# Substitutions in a nanobody against a Flammeovirga Hpt domain

The nanobody covers a mostly helical surface on an Hpt domain-containing protein from Flammeovirga. Phenylalanine, leucine, methionine, valine and threonine side chains make this patch largely nonpolar, while several lysines and an arginine add positive charge.

Target sequence, possibly one domain of the protein: MDTLFFKTYSSIPLLKQNVWLKFKTFAREDQLKLLIETFGNDVHDLVDATRQGIAQNSKMKVKRSLHTLKGMAATVGASRLQFIAQKAESLDPQLIRKNHLIEEIEKCGNASVKEMNNS

Starting nanobody: QVQLQESGGGLVQPGGSLRLSCAASGSDDVMVLAGWYRQAPGKQREPVAISLLYWSPIYAEPVKGRFTISRDNAQNKVYLQMNSLKPEDTAVYYCWLHLRNEDGDSWGQGTQVTVSS

Backbone model:
């Protein structure tokens, strides 16, 4: 991954305020806690599925899990996670592994959940 | 440019039912959020229901158990089934959505729901 990619990636907020604030104003605290927990668990499962797809060199399995991750991230306003999932979705599994993108996706997912809990 | 068209509003007696529909056209993008807001005379626009692509819907407290949001992603449609309607449900109901690859929300023109004897 080149310098421009990481500069752009780092500049994207963990949470897009106009999306995330909808949930904070709409949902009760218990609903919001459940959403955050479910999102975090689902991200973890998709990261594991992507790892398995990379290990199997399965382009289809990797694309499917990253496509879902991208959609989940967009739904809750996790814009940085959405961005890296979209980039990784465009790459062959070998390039995802070579560039350590699954490790970065996992870190970004964890950071997004932490930001949701602190917001 | 996505365009939203609501339908199904009207006049209904208390205790009655209505089904609102919203059709999105002009985009092949995925609706990651879709929902309904309403605005009663003299009040601010308030959320009613939000359909999330991957999780259970979220409902505003006054409508829980009476309203059900659903979606048809293949046809780009969003529905709101409104049962056990009350006079306080009288409002203009607005469809809105957020597309996966867009930064902003899109809004419909609104459909009037009037609950009166």

Residues are numbered sequentially along each chain, without an antibody numbering scheme. All structures and changes in binding are computational predictions, unconfirmed by measurement. Each step makes substitutions in the current lead, the best nanobody so far.

## Step 1: H98L

His98 in the binder's CDR3 rests against target Val19. Replacing it with leucine gives a much poorer predicted binder, and histidine stays. Leu98 still touches Val19, but binder Val32 loses target Thr75. Nonpolar contact with Val19 is apparently not all that this position supplies.

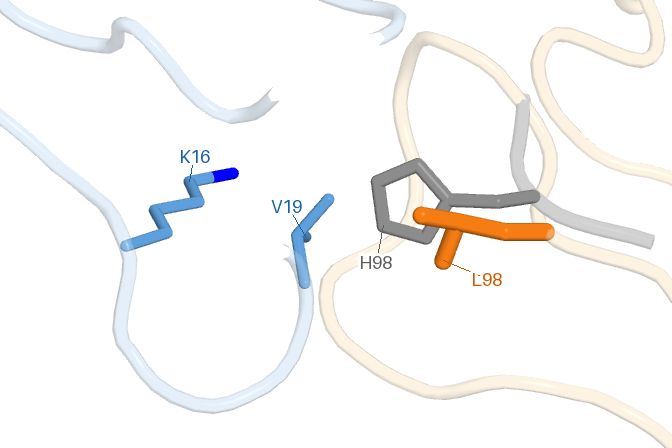
H98L, with the old side chain in gray, the new one in orange, and target Lys16 and Val19 in blue. In every panel, a dashed line is a polar contact in that particular model; a bond that most other predictions lack is treated as absent in the text.

## Step 2: W55F

Trp55 in CDR2 sits among target Leu35, Thr38, Phe39, Met72, Thr75 and Val76, and hydrogen bonds to Asp42. With phenylalanine here, predicted affinity increases, and the variant becomes the current lead.

Phe55 keeps the same packing partners without the hydrogen bond. Elsewhere, binder Leu53 gains a backbone hydrogen bond to target Thr75, and binder Glu61 settles against target Arg28. The smaller ring may fit this mostly nonpolar pocket better and let the loop seat more closely.

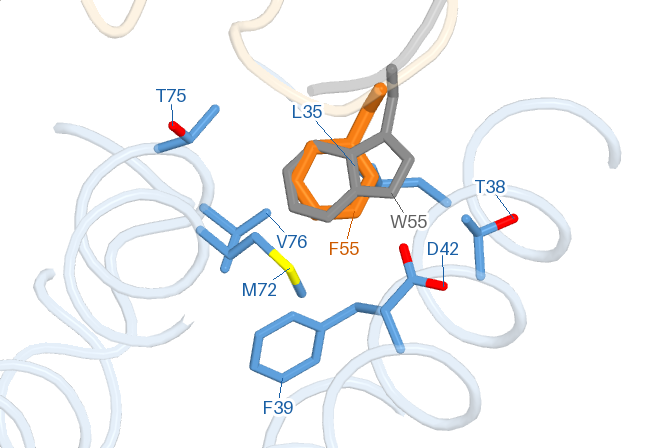
W55F among target Leu35, Thr38, Phe39, Asp42, Met72, Thr75 and Val76.

## Step 3: H98R

His98, still against target Val19, becomes arginine. The substitution is expected to reduce affinity and is not adopted. Arg98 retains the Val19 contact but finds no polar partner, and binder Arg100 loses target Ala74. In this background, the added charge may have nothing to offset its cost.

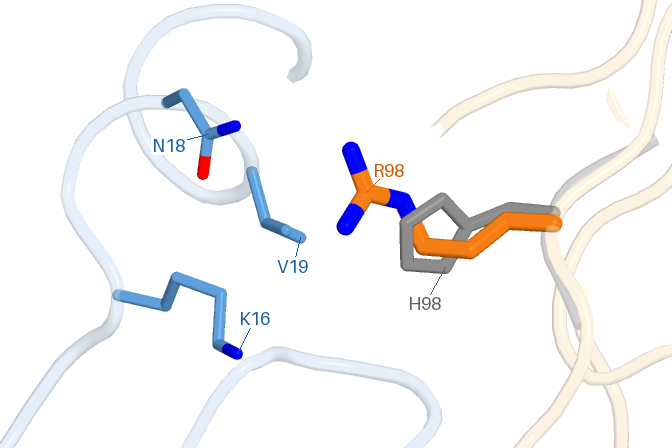
H98R beside target Lys16, Asn18 and Val19.

## Step 4: L33W + L52I + Y54V + I58L

Leu33 in CDR1 touches target Phe23. In CDR2, Leu52 meets target Phe23, Leu35 and Thr75; Tyr54 covers target Thr68, Gly71 and Met72; and Ile58 meets target Phe23, Phe26 and Ala27. Changing them together is predicted to weaken binding greatly, so the current lead stands. No reliable binding geometry emerges. All the replacements are hydrophobic, which suggests that shape matters too.

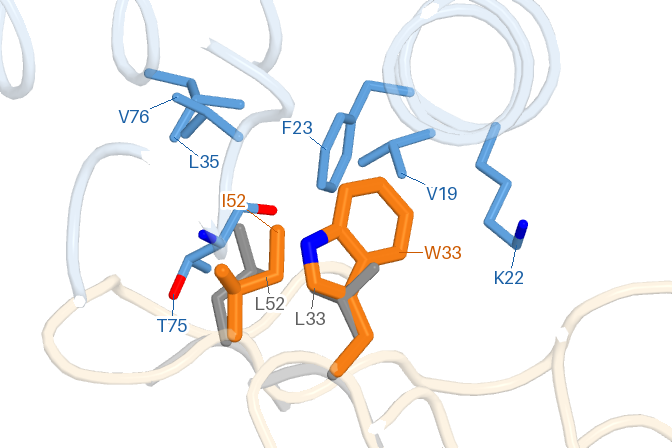
L33W + L52I overlaid on the earlier pose, near target Phe23, Leu35 and Thr75.

## Step 5: D105I

Isoleucine replaces Asp105 of CDR3, which forms a salt bridge with target Lys22. Predicted affinity decreases sharply, and aspartate is retained. The variant cannot be placed on the target with confidence. Since isoleucine cannot pair with lysine, the missing salt bridge is a likely cause.

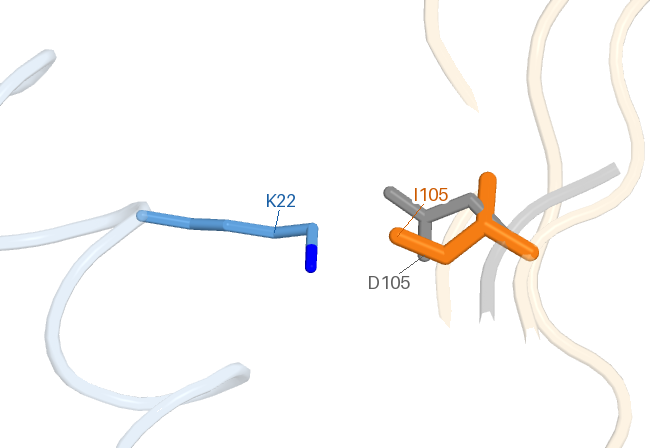
D105I overlaid on the earlier pose, beside target Lys22.

## Step 6: R100E

Arg100 in CDR3 touches target Ala74 and lies near the positive charge of Lys70. Reversing its charge with glutamate is expected to enhance affinity, and the substitution is carried forward.

Glu100 keeps the Ala74 contact and adds a backbone hydrogen bond to target Gln82, while binder Val32 also reaches Ala74. No salt bridge to Lys70 appears, so relief of repulsion is a more plausible explanation than a new ion pair.

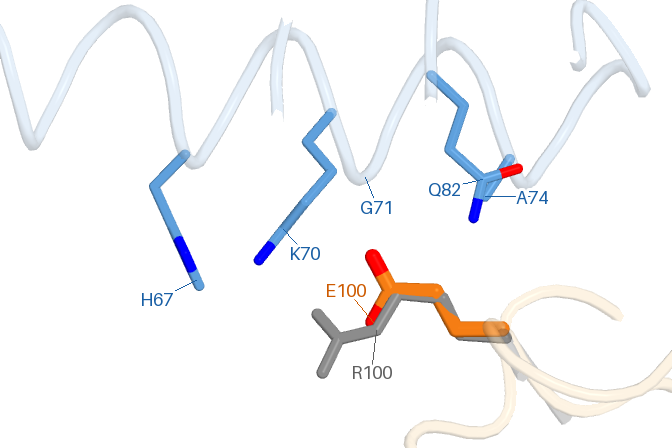
R100E near target Lys70, Ala74 and Gln82.

## Step 7: L33E + I50V + L52P + H98R

Binder Leu33 and Leu52 both touch target Phe23 and Thr75 at this stage, with Leu52 also reaching target Leu35. Binder Ile50 lies on target Phe26, and His98 on target Val19. The combined variant is a better predicted binder and becomes the current lead.

Glu33 forms a salt bridge with target Lys22 while still touching Phe23. Val50 keeps Phe26, and Pro52 keeps only Phe23. Arg98 stays on Val19 and now hydrogen bonds to the target backbone at Ala74 and Thr75, despite lying near Lys22. Binder Lys64 gains contact with target Arg28, whereas Val32 and Glu100 lose their packing against Ala74, and Glu100 its bond to Gln82.

H98R alone was unfavorable in step 3, so its effect may depend on its neighbors. Glu33 could offset its charge, and the smaller residues could make room for it, but no single substitution can be given the credit.

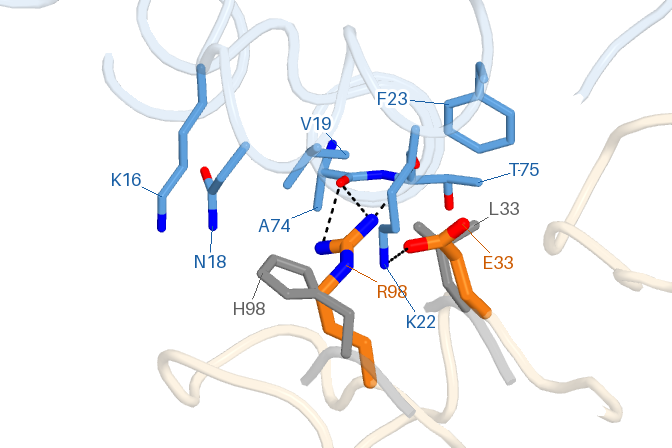
H98R + L33E with target Val19, Lys22, Phe23, Ala74 and Thr75.

## Step 8: E33P + Y54L + I58F + R98F

Glu33 pairs with target Lys22, and Arg98 bonds to the target backbone. Tyr54 covers target Gly71 and its neighbors, while Ile58 meets target Phe23, Phe26, Ala27 and Gln31. Replacing these binder residues yields a variant far inferior by the score, which is discarded. Its orientation is uncertain, but neither proline nor phenylalanine could reproduce the polar side-chain interactions removed.

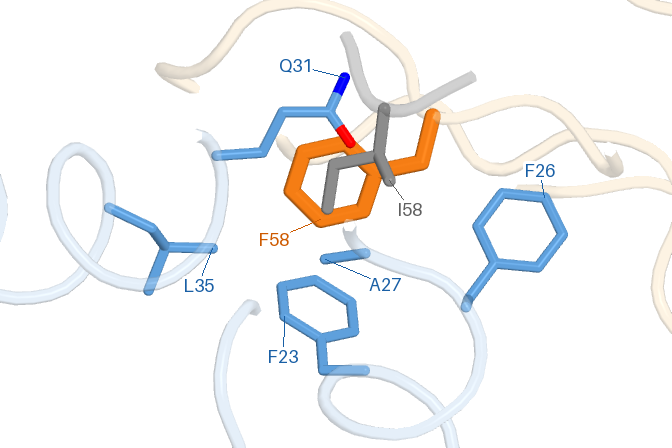
I58F among target Phe23, Phe26, Ala27 and Gln31.

## Step 9: P57R + I58L + Y59H + D103E

Binder Pro57 and Tyr59 only graze the target around Gln31. Between them Ile58 lies against target Phe23 and Phe26, and in CDR3 Asp103 pairs with target Lys16. These substitutions are expected to reduce affinity greatly and are dropped. Without a dependable model of the complex, the loss cannot be traced to a particular contact.

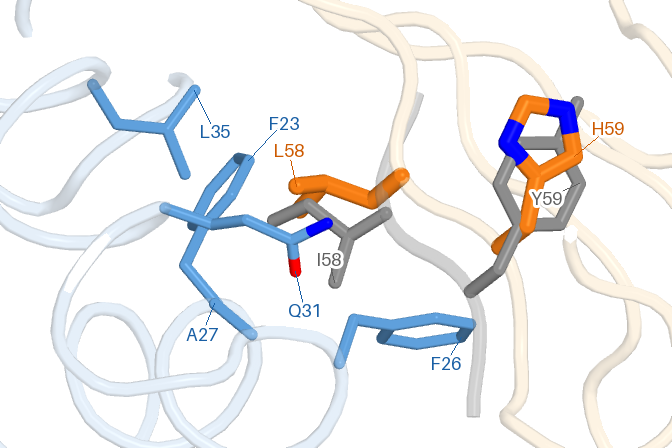
I58L + Y59H near target Phe23, Phe26, Ala27 and Gln31.

## Step 10: Y54F + F55W + R98L + L99S

Binder Tyr54 and Phe55 both touch target Met72, Arg98 bonds to the target backbone, and Leu99 has no consistent partner. With all four changed, predicted affinity decreases steeply, and the current lead is kept. No trustworthy complex results. Tryptophan at 55 and leucine at 98 each fared worse in earlier single comparisons, so either may contribute.

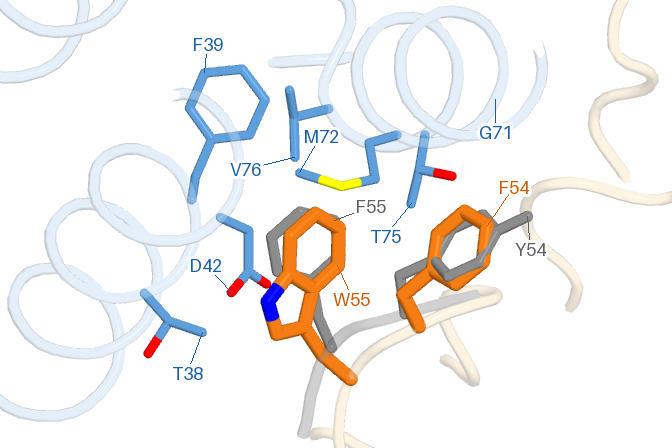
F55W + Y54F with target Thr38, Phe39, Asp42, Gly71 and Met72.

## Step 11: I58K

Lysine replaces Ile58, which nestles among target Phe23, Phe26, Ala27 and Gln31. The variant is a far poorer predicted binder, so isoleucine remains. Although the bound arrangement is unresolved, a probable reason is the cost of burying a charge against aromatic rings with no acidic partner.

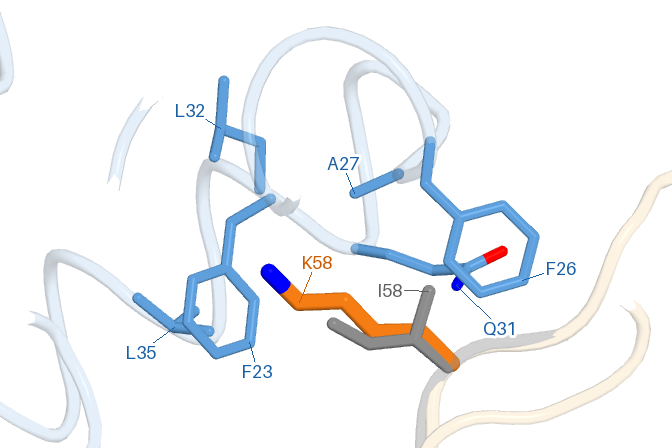
I58K overlaid on the earlier pose, among target Phe23, Phe26, Ala27 and Gln31.

## Step 12: E33Q + L53R + S56T + R98Y

Glu33 pairs with target Lys22, Leu53 and Arg98 hydrogen bond to target Thr75, and Ser56 brushes target Leu34. Substituting them is predicted to weaken binding, and the set is not kept.

Gln33 trades the salt bridge for a hydrogen bond to the Thr75 backbone, while Arg53 only skims that residue. Tyr98 keeps target Val19 and bonds to target Lys16 instead of the backbone, and Thr56 has no stable contact. The new hydrogen bonds apparently do not repay the interactions lost.

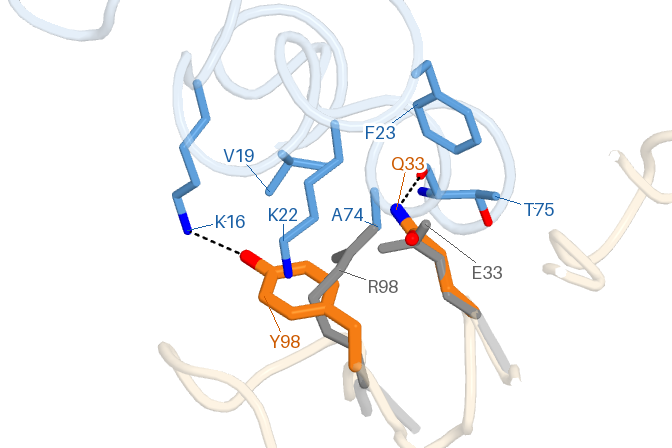
R98Y + E33Q near target Lys16, Val19, Lys22 and Thr75.

## Step 13: Y54W

Tyr54, lying across target Thr68, Gly71 and Met72, is enlarged to tryptophan. The result is inferior by the score, and tyrosine stays. Trp54 touches Thr68 and Met72 but misses Gly71. Glycine leaves a shallow hollow on a helix, which tyrosine may fit better than the broader indole does.

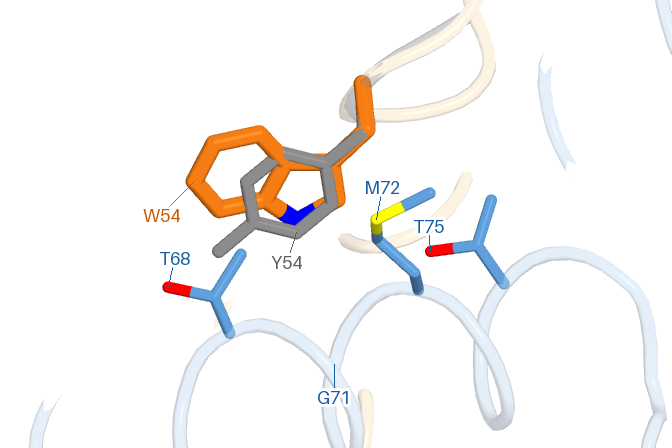
Y54W against target Thr68, Gly71, Met72 and Thr75.

## Step 14: V32I + Y54M + F55Y + R98K

Val32 touches target Thr75, Tyr54 covers target Gly71, Phe55 fills the pocket at target Phe39, and Arg98 bonds to the target backbone. Their replacement is expected to reduce affinity markedly, leaving the current lead unchanged.

Ile32 keeps Thr75, and Tyr55 even adds target Leu35 and a hydrogen bond to the backbone of target Met72. However, Met54 misses Gly71, and Lys98 loses the backbone bonds and scarcely reaches target Val19. These losses, or the cost of burying a hydroxyl, may outweigh the gains.

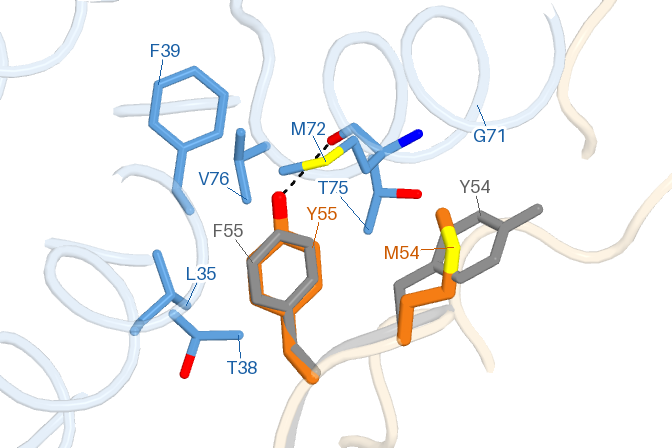
F55Y + Y54M among target Leu35, Phe39, Gly71 and Met72.

## Step 15: E33L + F55W + R98K + E100R

Starting residues return at Glu33, the partner of target Lys22; at Phe55, in the pocket; and at Glu100, which grazes target Lys70. Lysine also replaces the backbone-binding Arg98. Predicted affinity decreases greatly, and the variant is set aside. It has no well-defined binding mode, although its added positive charge plausibly suits this lysine-bearing surface poorly.

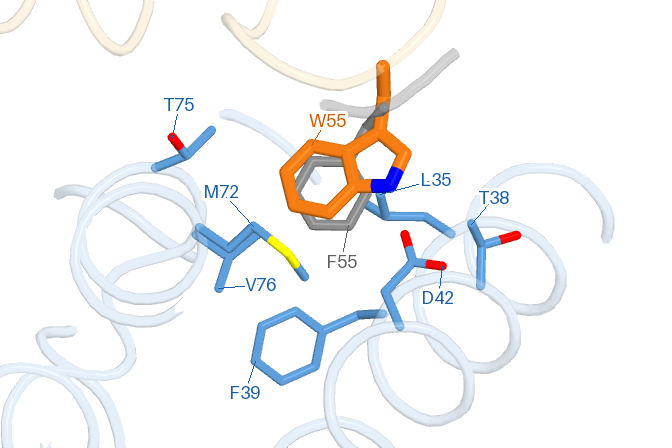
F55W among target Leu35, Phe39, Asp42, Met72 and Val76.

## Step 16: E33K + V50M + I58R + E100H

This step alters the acidic Glu33 and Glu100, near target Lys22 and Lys70 respectively, along with Val50 and Ile58, both on target Phe26. The product is a much poorer predicted binder and is rejected. Its placement is unreliable, but repulsion between binder Lys33 and target Lys22 is a possible cause, as is a buried charge at 58.

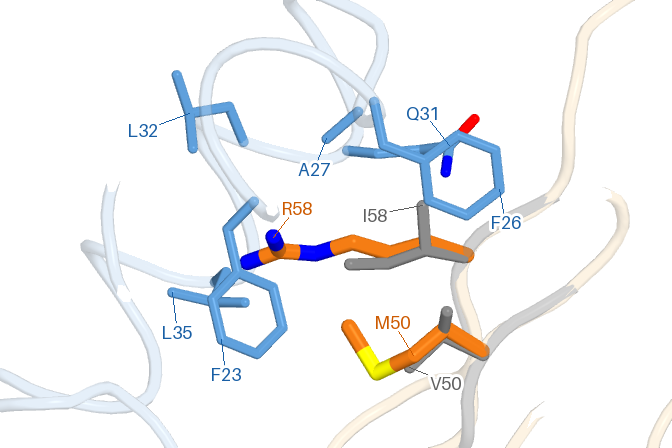
I58R + V50M overlaid on the earlier pose, near target Phe23, Phe26 and Gln31.

## Step 17: E33L

Glu33, which pairs with target Lys22 and touches Phe23, reverts to leucine on its own. This is predicted to weaken binding greatly, so glutamate is retained.

Leu33 keeps Phe23 but cannot form the salt bridge. Binder Ala60 and Lys64 lose target Phe26 and Arg28 respectively, Arg98 lies near target Lys16 instead of Lys22, and Glu100 regains its bond to target Gln82. The comparison isolates the value of Glu33 in this background, where its charge probably helps to position the wider interface.

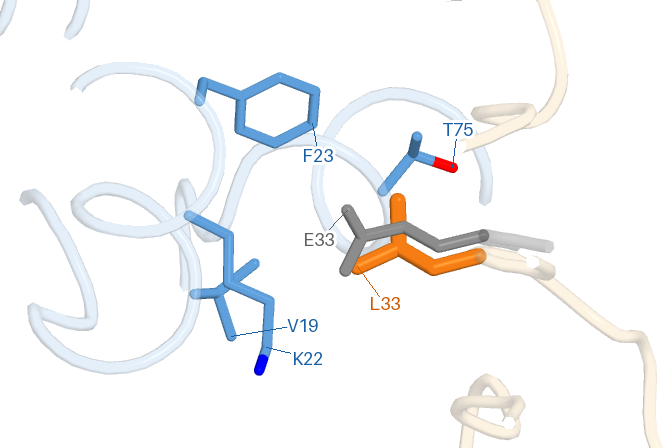
E33L beside target Val19, Lys22, Phe23 and Thr75.

## Step 18: V50F + P52Y + E100I + D105E

Val50 and Pro52 touch target Phe26 and Phe23 respectively, Glu100 skims target Ala74, and Asp105 pairs with target Lys22. The substituted design is inferior by the score and is not carried forward.

Phe50 adds contact with Lys22, Tyr52 with target Thr75, and Ile100 with Ala74. Yet Glu105 has no lasting partner, and binder Glu33 leaves Phe23. The extra packing seems not to compensate, and preserving a charge need not preserve its salt bridge.

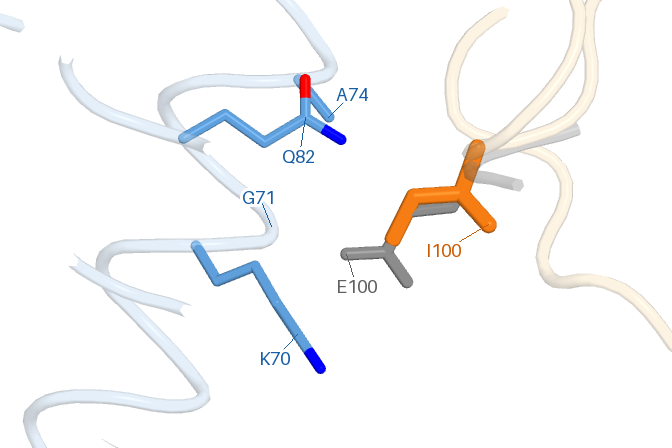
E100I near target Lys70, Gly71, Ala74 and Gln82.

## Step 19: L53P + F55Y + S56N + P57L

In CDR2, the Leu53 backbone bonds to target Thr75, Phe55 occupies the pocket, and Ser56 and Pro57 lightly touch target Leu34 and Gln31. Changing them is expected to reduce affinity severely, and the current lead stands. No convincing complex is obtained. Adding one proline and removing another may reshape the loop, though the individual effects cannot be separated.

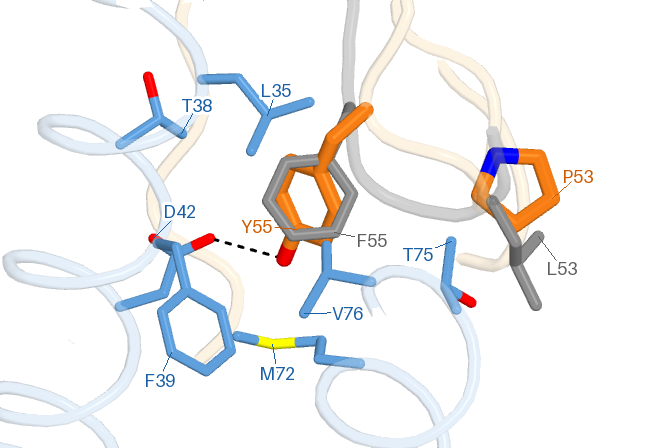
F55Y + L53P among target Leu35, Phe39, Met72 and Thr75.

## The design with L33E + I50V + L52P + W55F + H98R + R100E

The best design carries the substitutions from steps 2, 6 and 7. It is a far better predicted binder than the starting nanobody, and its interface is modelled with confidence.

Final sequence: QVQLQESGGGLVQPGGSLRLSCAASGSDDVMVEAGWYRQAPGKQREPVAVSPLYFSPIYAEPVKGRFTISRDNAQNKVYLQMNSLKPEDTAVYYCWLRLENEDGDSWGQGTQVTVSS

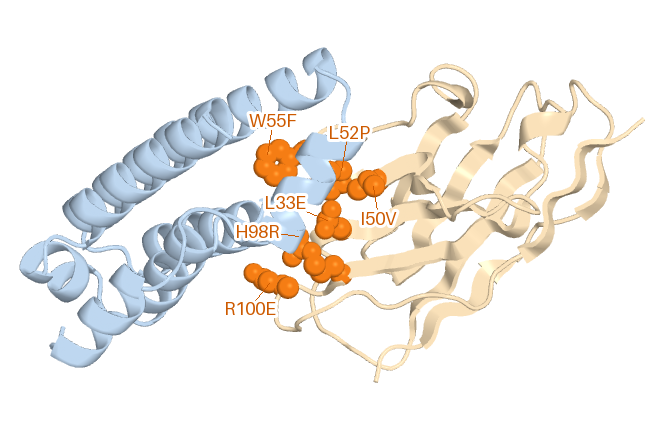
The whole final complex, with the target pale blue, the binder pale orange, and side chains that differ from the start as orange spheres.

## What this target wants from a binder

The predictions favor closely fitted hydrophobic side chains in CDR2. Phenylalanine at 55 suits the pocket formed by target Thr38, Phe39, Met72, Thr75 and Val76. Tyrosine at 54 covers target Gly71, and isoleucine at 58 meets target Phe23 and Phe26. Binder Val50 and Pro52 also lie against these phenylalanines, although neither was tested alone.

Around this core, the predictions favor acidic residues facing the target's positive charges. Binder Glu33 and Asp105 both pair with target Lys22, and a nonpolar replacement of either greatly lowers predicted affinity. Glutamate is preferred to arginine at 100, near target Lys70. Binder Asp103 and Glu61 pair with target Lys16 and Arg28, but their contributions were not isolated. Arginine at 98 appears to be a conditional exception, reaching the target backbone at Ala74 and Thr75 only in the company of other substitutions.

The predictions argue against tryptophan at 54 or 55, a positive charge at 58, leucine at 98, and above all the loss of an acidic partner for target Lys22.